Shaping a minibinder against a Micrococcaceae DNA methyltransferase

The target is methylated-DNA--[protein]-cysteine S-methyltransferase from Micrococcaceae, a DNA repair enzyme. The binder is a helical miniprotein of 73 residues.

Target sequence: MSETIPATTVRYALVPSPIGPLLVAALGQEIVQVAFENQNFERVLEQLQVKFALPVQRDDDALAFAAEQFGEYFAGTRKTFELPTYKDAADRFITRVQHRLVTIPYGQTRTYGQLATELEKPGAARAVGSACAKNPLPLLQPCHRVVRSDGTMGEFSGTPRAKRYLLALEAGENPEPPTS

Starting binder: QNPIVAEFRRIIRELLKDKNVTPQELFKPYNKARKALRREGRREGDPERFRRDRREMQDIYLEAWRELERRRQ

The two are predicted to dock like this:
Amino acid sequence: MSETIPATTVRYALVPSPIGPLLVAALGQEIVQVAFENQNFERVLEQLQVKFALPVQRDDDALAFAAEQFGEYFAGTRKTFELPTYKDAADRFITRVQHRLVTIPYGQTRTYGQLATELEKPGAARAVGSACAKNPLPLLQPCHRVVRSDGTMGEFSGTPRAKRYLLALEAGENPEPPTS
Amino acid sequence: QNPIVAEFRRIIRELLKDKNVTPQELFKPYNKARKALRREGRREGDPERFRRDRREMQDIYLEAWRELERRRQ
Repeated sequence: MSETIPATTVRYALVPSPIGPLLVAALGQEIVQVAFENQNFERVLEQLQVKFALPVQRDDDALAFAAEQFGEYFAGTRKTFELPTYKDAADRFITRVQHRLVTIPYGQTRTYGQLATELEKPGAARAVGSACAKNPLPLLQPCHRVVRSDGTMGEFSGTPRAKRYLLALEAGENPEPPTS
Repeated sequence: QNPIVAEFRRIIRELLKDKNVTPQELFKPYNKARKALRREGRREGDPERFRRDRREMQDIYLEAWRELERRRQ
């Protein structure tokens, strides 16, 4: 008789960072969600319970492996994450955009139009922007690396300040310069 | 009170005296203290105390981060 022990609880932690607390959630060994505080953590947790039909519990120990890598990333010593991630089925364009984000290297950017063309839907830049704003795994699927062709920030699931911070960090610049 | 947490609180209070301190400058000592606390927790074998101290240290950092955000408004 073969036994499989499926994950029975979505576990999460609030991970401190220079851009505020991050909600990081996992099911088994896979990260299923990263969220910024502006997304309303209570709402995010409710959505996770609905999506997986499982209880959601805070467990900082279960997420310590992820918190360590986020700490290294924000310290500037980690440029790629080595965290297994949950992948939704890739039969929707939004999901294909989100999965493609991992191909954008640390410190580089793409425009929304460039990404739309790579996915064989030139002219779908607005849909790419929507996919970035709805990205369940920011940082791990690096939506902050997608910018507008005119140089402005564009769609992001966090705040414009957080996106600016992440881009400056990855460019080796002062991520929090004195500005008005 | 855990000496690691107490020293971290002192460092944060000193850093906050500088009106120009940055979130990155607050984060570096937090990350160092977090690693030290985890190493102690593995050695001491009191997981409930470790969880309490970790949570307190997270709270100290996040309060300081929110203070910096208030200064920017």

The site on the target includes a proline-rich strand and loop from Pro16 to Pro21, and a helical stretch running from the acidic Asp60, Asp61 and Glu68 to Gly71, Phe74 and Ala75. Glu37, Arg58, Arg161, Tyr165 and the tail residues Pro175 and Glu176 lie around it. The binder faces this surface with its second and third helices.

All structures and binding outcomes here come from computation rather than experiment. Each variant carries one or more replacements in the binder and is compared with the parent, the best design up to that point.

What does Leu62Gly do in the binder's third helix? The variant ranks far worse and is dropped. Leu62 rests against the target's Pro16 and Pro21, whereas glycine makes no lasting contact. Losing this nonpolar cover probably explains the result, and glycine's flexibility may also weaken the helix.

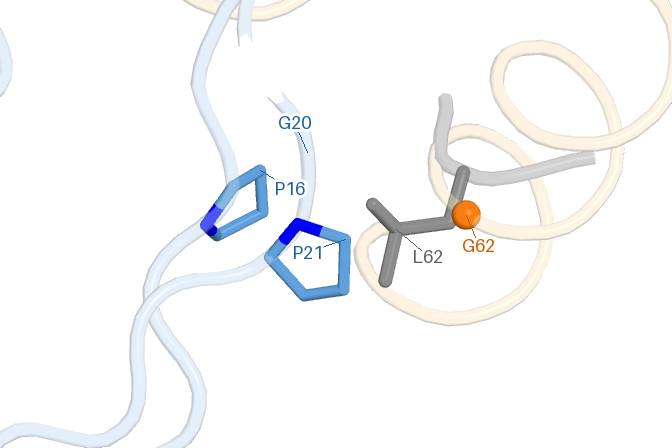
Leu62Gly beside the target's Pro16, Gly20 and Pro21, with the old side chain gray, the new one orange and target residues blue. Only one of the repeated predictions is pictured each time, with dashes for its possible hydrogen bonds; the discussion ignores those that don't recur across predictions.

How does Phe27Tyr fare in the second helix? It ranks worse, so phenylalanine stays. Phe27 lies between the target's Ser17 and Pro18 on one side and Gly71 and Phe74 on the other. Tyrosine keeps most of this, but leaves Gly71 and picks up Pro16. Its added hydroxyl finds no hydrogen-bond partner on the target and may nudge the ring out of place.

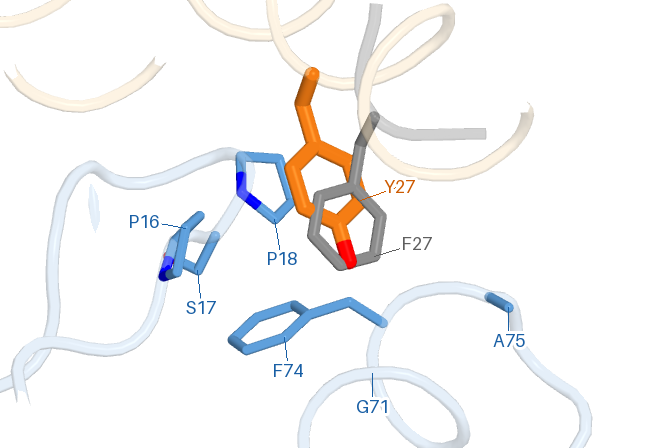
Phe27Tyr with the target's Pro16 to Pro18, Gly71, Phe74 and Ala75.

What comes of Arg55Glu/Leu62Met? The ranking is about the same, and the parent is kept. The binder's Arg55 lies against the target's Arg58, a meeting of like charges, while Glu55 holds no contact with the target. Met62 covers the same prolines as leucine and also reaches Gly20. Methionine appears to be an adequate nonpolar substitute, though opposing effects could be hidden in the pair.

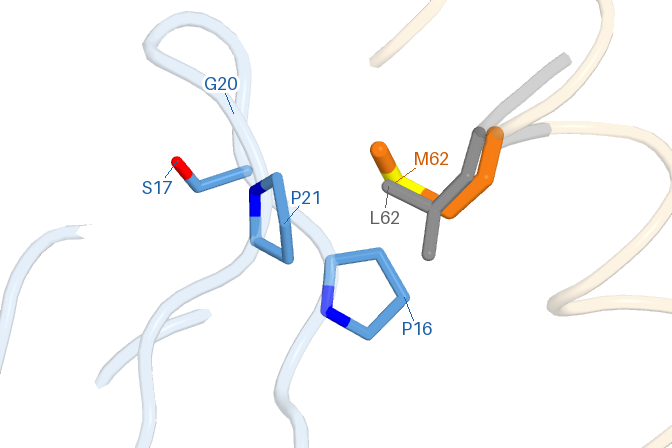
Leu62Met near the target's Pro16, Ser17, Gly20 and Pro21.

And Phe27Asn/Arg38Lys? This variant ranks far worse and is discarded. The parent has the Phe27 ring between the target's loop and helix, and Arg38 in a salt bridge with the target's Glu68. The variant cannot be placed reliably on the target, so its contacts are unknown. Lysine preserves the positive charge, making the small, polar asparagine the likelier cause, but the two are not separated.

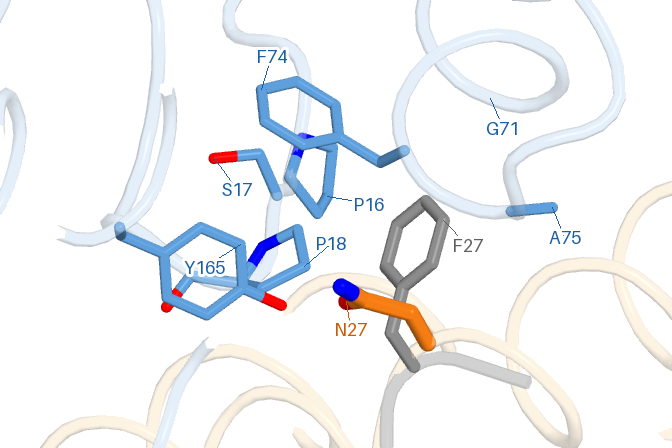
Phe27Asn, superimposed on the parent's pose, among the target's Pro16 to Pro18, Gly71, Phe74 and Tyr165.

What happens with Phe27Leu? It ranks far worse, and Phe27 remains. Again the model settles on no dependable binding position. Since leucine is nonpolar too, hydrophobicity alone seems insufficient: the space between the target's Pro18 and Phe74 apparently calls for a broad, flat ring.

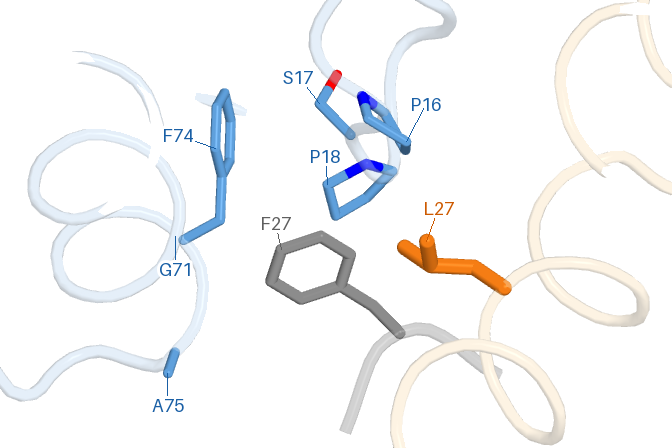
Phe27Leu with the target's Pro16 to Pro18, Gly71, Phe74 and Ala75.

Where does Phe27Tyr/Arg54Gln land? It ranks far worse and is set aside. Tyr27 now touches only the target's Pro16 to Pro18, having left Gly71 and Phe74. Neutral Gln54 gives up arginine's packing on the target's Asp60 and Asp61 and its salt bridge to the latter, and the binder's Leu62 slips off Pro16. The drop exceeds that for Phe27Tyr alone, suggesting that Arg54 helps hold this acidic patch.

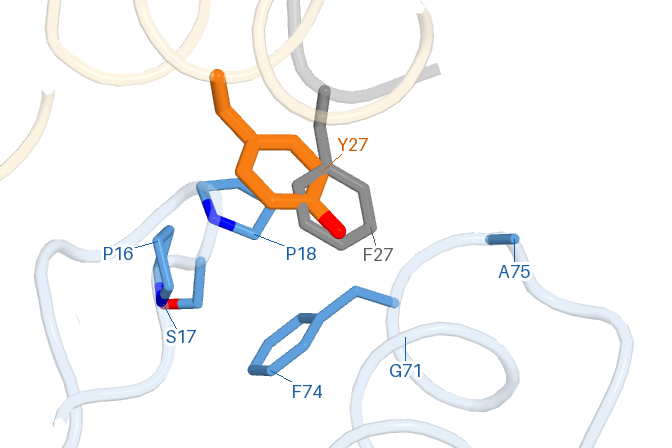
Phe27Tyr beside the target's Pro16 to Pro18, Gly71, Phe74 and Ala75.

How does Leu62Met/Arg66Tyr compare? It ranks better and becomes the parent. Met62 takes over leucine's contacts with the target's Pro16 and Pro21. Arg66 forms a salt bridge with the target's Glu37; Tyr66 instead hydrogen-bonds to that residue and lays its ring against both Glu37 and Pro21. Combining a polar tip with a packing surface plausibly suits this spot, although the tyrosine is never tested alone.

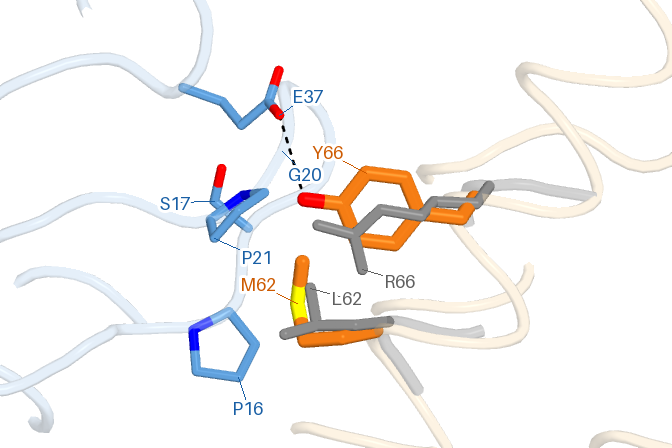
Leu62Met/Arg66Tyr with the target's Pro16, Ser17, Gly20, Pro21 and Glu37.

What is the effect of Gln24Asn/Tyr66Val? The pair ranks far worse, and neither replacement is kept. The binder's Gln24 only grazes the target's Pro18 and Tyr165, while Asn24 hydrogen-bonds to Tyr165 and, through its backbone, to Glu176. Short Val66, however, loses Pro21 and Glu37, and the binder's Trp65 loses its hydrogen bond to the Pro18 backbone. These losses along the third helix seem to outweigh the new bonds.

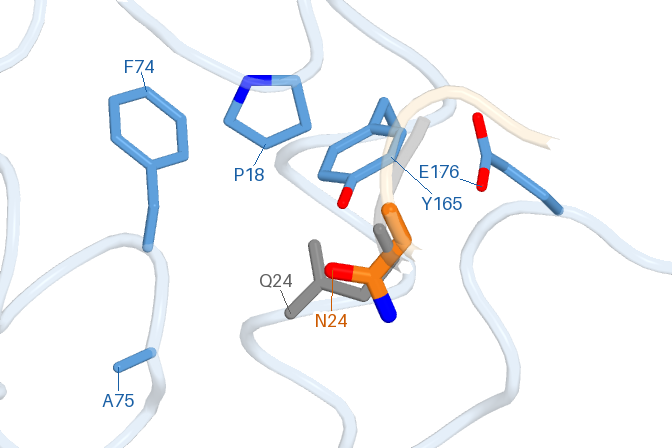
Gln24Asn near the target's Pro18, Phe74, Ala75, Tyr165 and Glu176.

What about Arg54Lys/Arg72Glu? This ranks worse, leaving the parent in place. Lys54 keeps the salt bridge to the target's Asp61 but no longer leans on Asp60. The binder's Glu72 turns a like-charge encounter with the target's Arg161 into a salt bridge. That looks favorable, so the cost may lie in losing arginine's broad tip at position 54, but the contacts do not settle it.

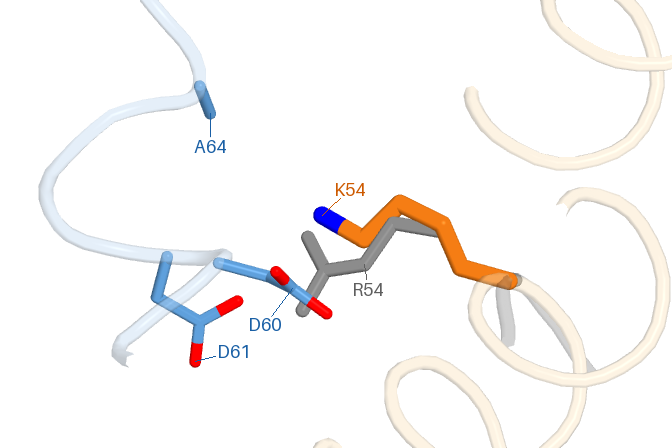
Arg54Lys with the target's Asp60, Asp61 and Ala64.

What follows from Asn31Phe/Arg72Leu? The variant ranks better, and both replacements carry forward. The binder's Asn31 hardly reaches the target's Gly71 and Ala75, whereas Phe31 lies across both and Glu72 as well. Such small target residues leave room for a ring to approach the helix closely. Leu72 removes the binder's positive charge beside the target's Arg161 and makes little contact itself. Elsewhere, the binder's Arg34 gains a hydrogen bond to the target's Ala67 backbone, and Arg55 stops packing on the target's Arg58. Either replacement, or both, may account for the gain.

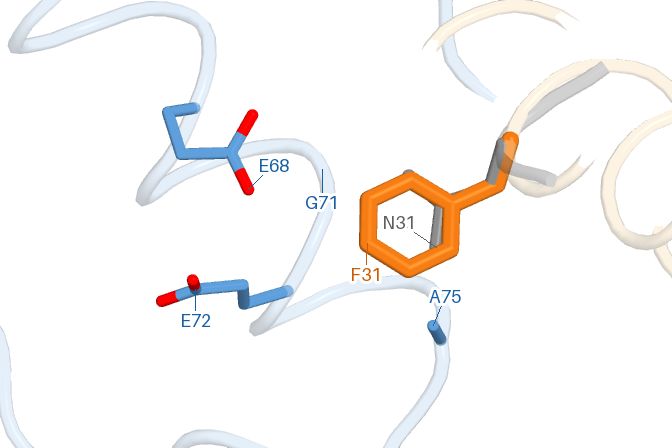
Asn31Phe beside the target's Glu68, Gly71, Glu72 and Ala75.

How does the binder respond to Gln58Leu? It ranks far worse, so glutamine is retained. Both side chains touch the target's Pro16, but contacts shift elsewhere. The binder's Thr22, Pro23 and Tyr61 come away from the target's Glu176, Pro18 and Ser17 respectively, while Gln24 meets Pro18, Phe27 meets Pro16 and Met62 meets Leu14. Branched leucine may change how the whole binder sits; its own contact does not explain the drop.

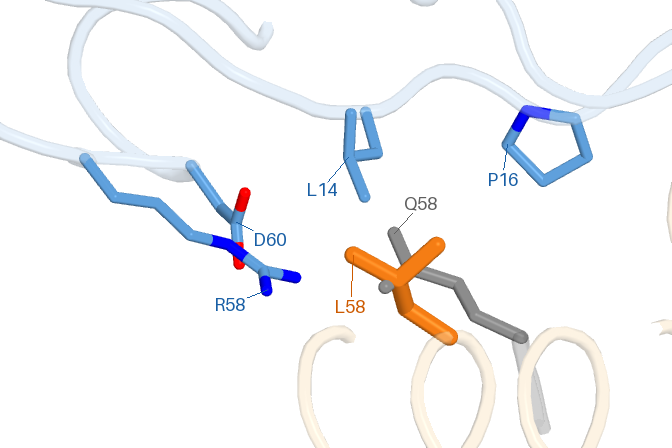
Gln58Leu with the target's Leu14, Pro16, Arg58 and Asp60.

What does Phe27Tyr/Phe31His bring? The ranking barely moves, and the parent stands. Tyr27 keeps the target's Ser17, Pro18 and Phe74 but loses Gly71 and Ala75. His31 covers the same patch as phenylalanine and adds a hydrogen bond to the Gly71 backbone, while the binder's Arg34 loses its bond to Ala67. Tyr27 may be easier to accommodate now that a ring at position 31 covers Gly71.

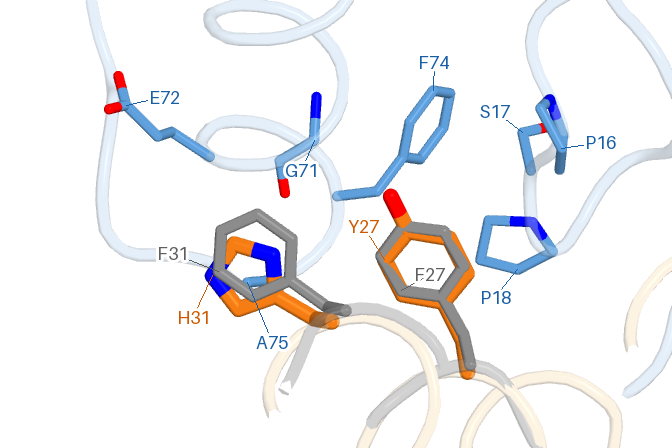
Phe27Tyr/Phe31His with the target's Pro16 to Pro18, Gly71, Glu72, Phe74 and Ala75.

How does Gln24Asn/Arg55His turn out? It ranks about level with the parent and is not adopted. In this parent, Gln24 hydrogen-bonds to the target's Tyr165 and the Phe74 backbone, and touches Pro175. Asn24 keeps the Tyr165 bond and exchanges the rest for a backbone bond to Glu176. His55 replaces the like-charge pairing with the target's Arg58 by a hydrogen bond to Asp60. Asparagine seems tolerable here, which points to Val66 as the problem in Gln24Asn/Tyr66Val.

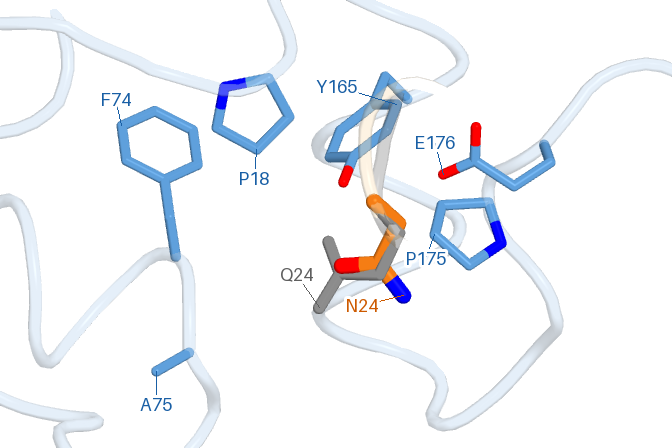
Gln24Asn near the target's Pro18, Phe74, Tyr165, Pro175 and Glu176.

What does Pro23Ala do near the start of the second helix? It ranks better and is the new parent. Alanine still touches the target's Pro18, and the backbones of the binder's Ala23 and Gln24 now both hydrogen-bond to the target's Glu176. Proline lacks an amide hydrogen, so replacing it frees a donor at the helix end, where an acidic partner is well suited. That probably explains the improvement.

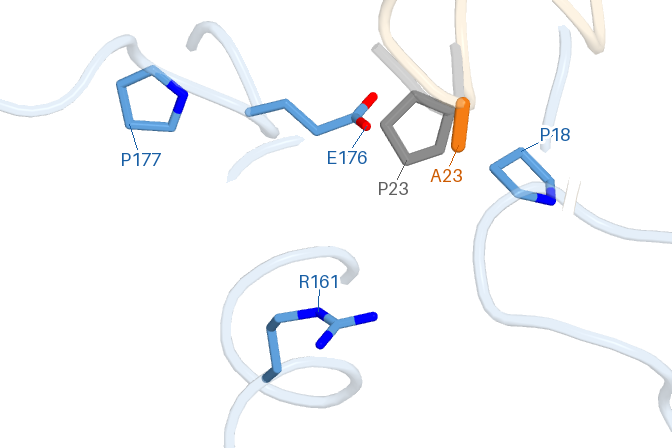
Pro23Ala with the target's Pro18, Arg161, Glu176 and Pro177.

What about Phe31Tyr/Arg34Gln? There is little change in rank, so the parent continues. Tyr31 covers the target's Gly71, Glu72 and Ala75 just as phenylalanine does. Gln34 loses arginine's hydrogen bond to the Ala67 backbone and its salt bridge to Glu68. The binder's Arg38 now packs on Glu68, which may make up for the loss.

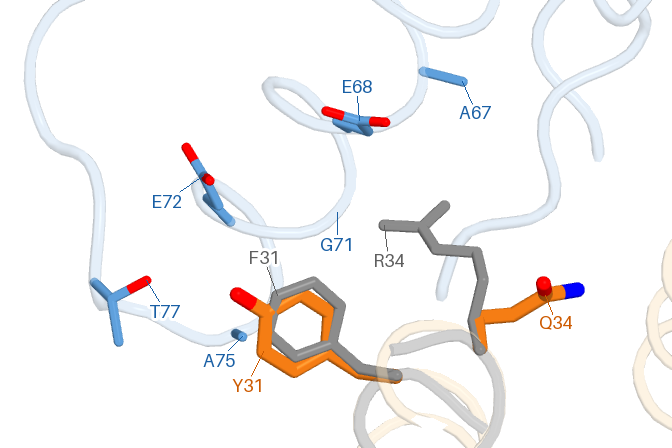
Phe31Tyr/Arg34Gln beside the target's Ala67, Glu68, Gly71, Glu72, Ala75 and Thr77.

And Phe27Tyr/Phe31Tyr? The variant ranks much like the parent, which keeps both phenylalanines. Tyr27 again leaves the target's Gly71 while holding Ser17, Pro18 and Phe74, and Tyr31 preserves the contacts of Phe31. This fits the idea that a ring at position 31 cushions the change at position 27, with no evident benefit from the hydroxyls.

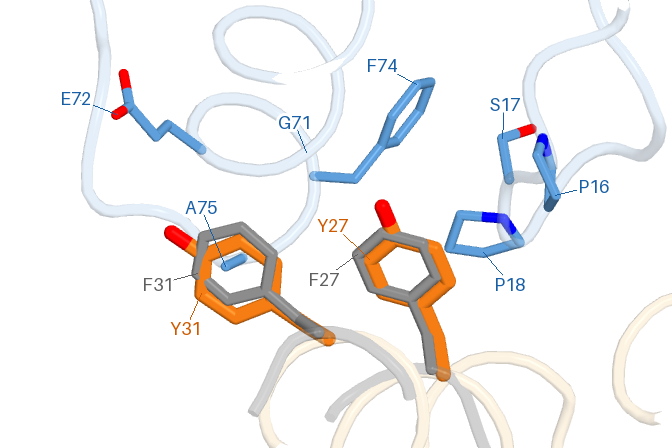
Phe27Tyr/Phe31Tyr with the target's Pro16 to Pro18, Gly71, Glu72, Phe74 and Ala75.

Where does Tyr30Glu/Arg54Glu stand? It ranks worse and is not taken further. Glu30 still touches the target's Pro16, though without a ring. Glu54 loses the packing on Asp60 and puts a negative charge beside the target's Asp61, where arginine forms a salt bridge. The binder's Gln24 leaves Pro175 and Arg38 loses its bridge to Glu68, while Phe27 reaches Pro16 and both Arg55 and Gln58 meet the target's Arg58. Repulsion at position 54 is a likely contributor, but Glu30 may share the cost.

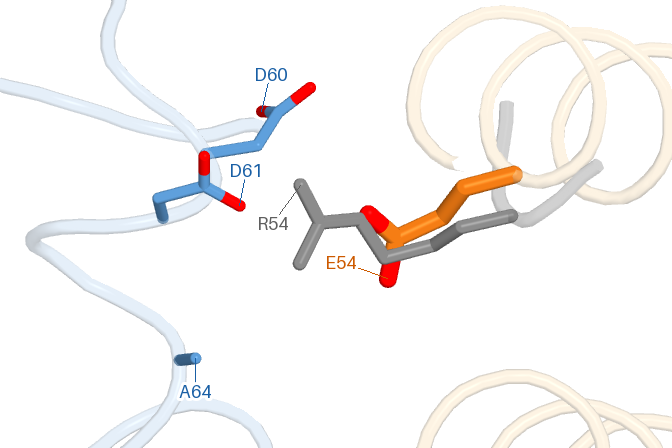
Arg54Glu with the target's Asp60, Asp61 and Ala64.

What is the result of Arg39Ala? It ranks about the same, and the parent is unchanged. Neither side chain has a persistent contact with the target, so this second-helix position appears to matter little to the interface.

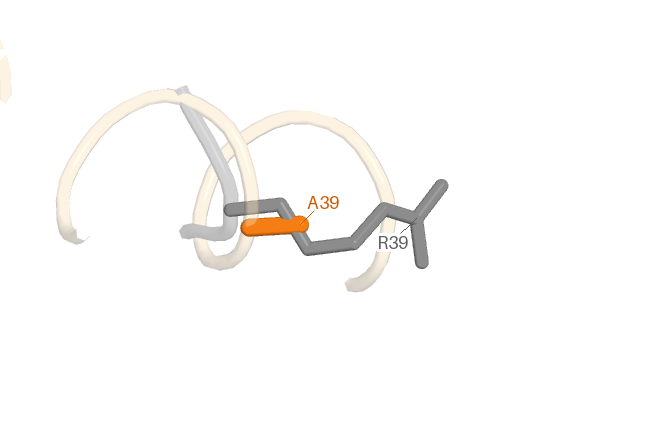
Arg39Ala, with no target residue close enough to be drawn.

Which design is best overall? It carries Pro23Ala/Asn31Phe/Leu62Met/Arg66Tyr/Arg72Leu, ranks far better than the starting binder, and has a confidently predicted interface.

Final binder: QNPIVAEFRRIIRELLKDKNVTAQELFKPYFKARKALRREGRREGDPERFRRDRREMQDIYMEAWYELERRLQ

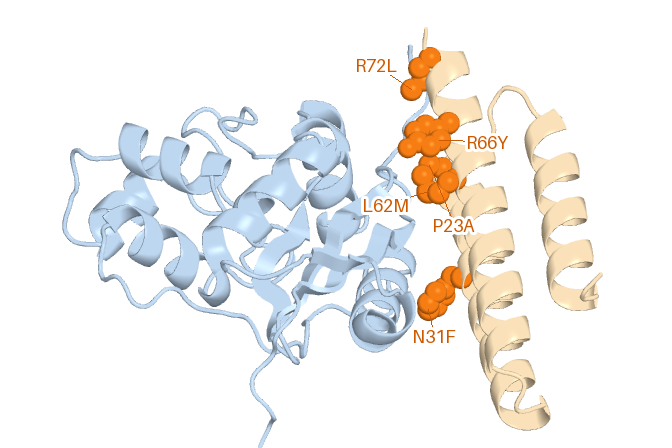
The final complex, with the target pale blue, the binder pale orange and side chains that differ from the start as orange spheres.

What does this target want from a binder? The predictions favor broad, mostly nonpolar coverage of its proline-rich loop and the neighboring helix. Binder position 27 needs an aromatic ring, with phenylalanine the safest choice. Position 31 suits phenylalanine, tyrosine or histidine over the target's Gly71 and Ala75. Position 62 suits methionine or leucine against Pro16 and Pro21, with Gln58 retained nearby. The binder's Tyr30, Tyr61 and Trp65 also cover the target's Pro16 to Gly20, though none is tested alone.

Around this core, the predictions favor a free backbone amide at binder position 23 for the target's Glu176, tyrosine at 66 for Glu37, and arginine at 54 for Asp60 and Asp61. Beside the target's Arg161, the best design has uncharged Leu72 and a salt bridge from its Glu69. Binder positions 34, 39 and 55 appear more forgiving. The predictions argue against nonaromatic residues at 27, glycine at 62 and leucine at 58. On the less direct evidence of paired replacements, they also argue against valine at 66 and against giving up arginine at 54.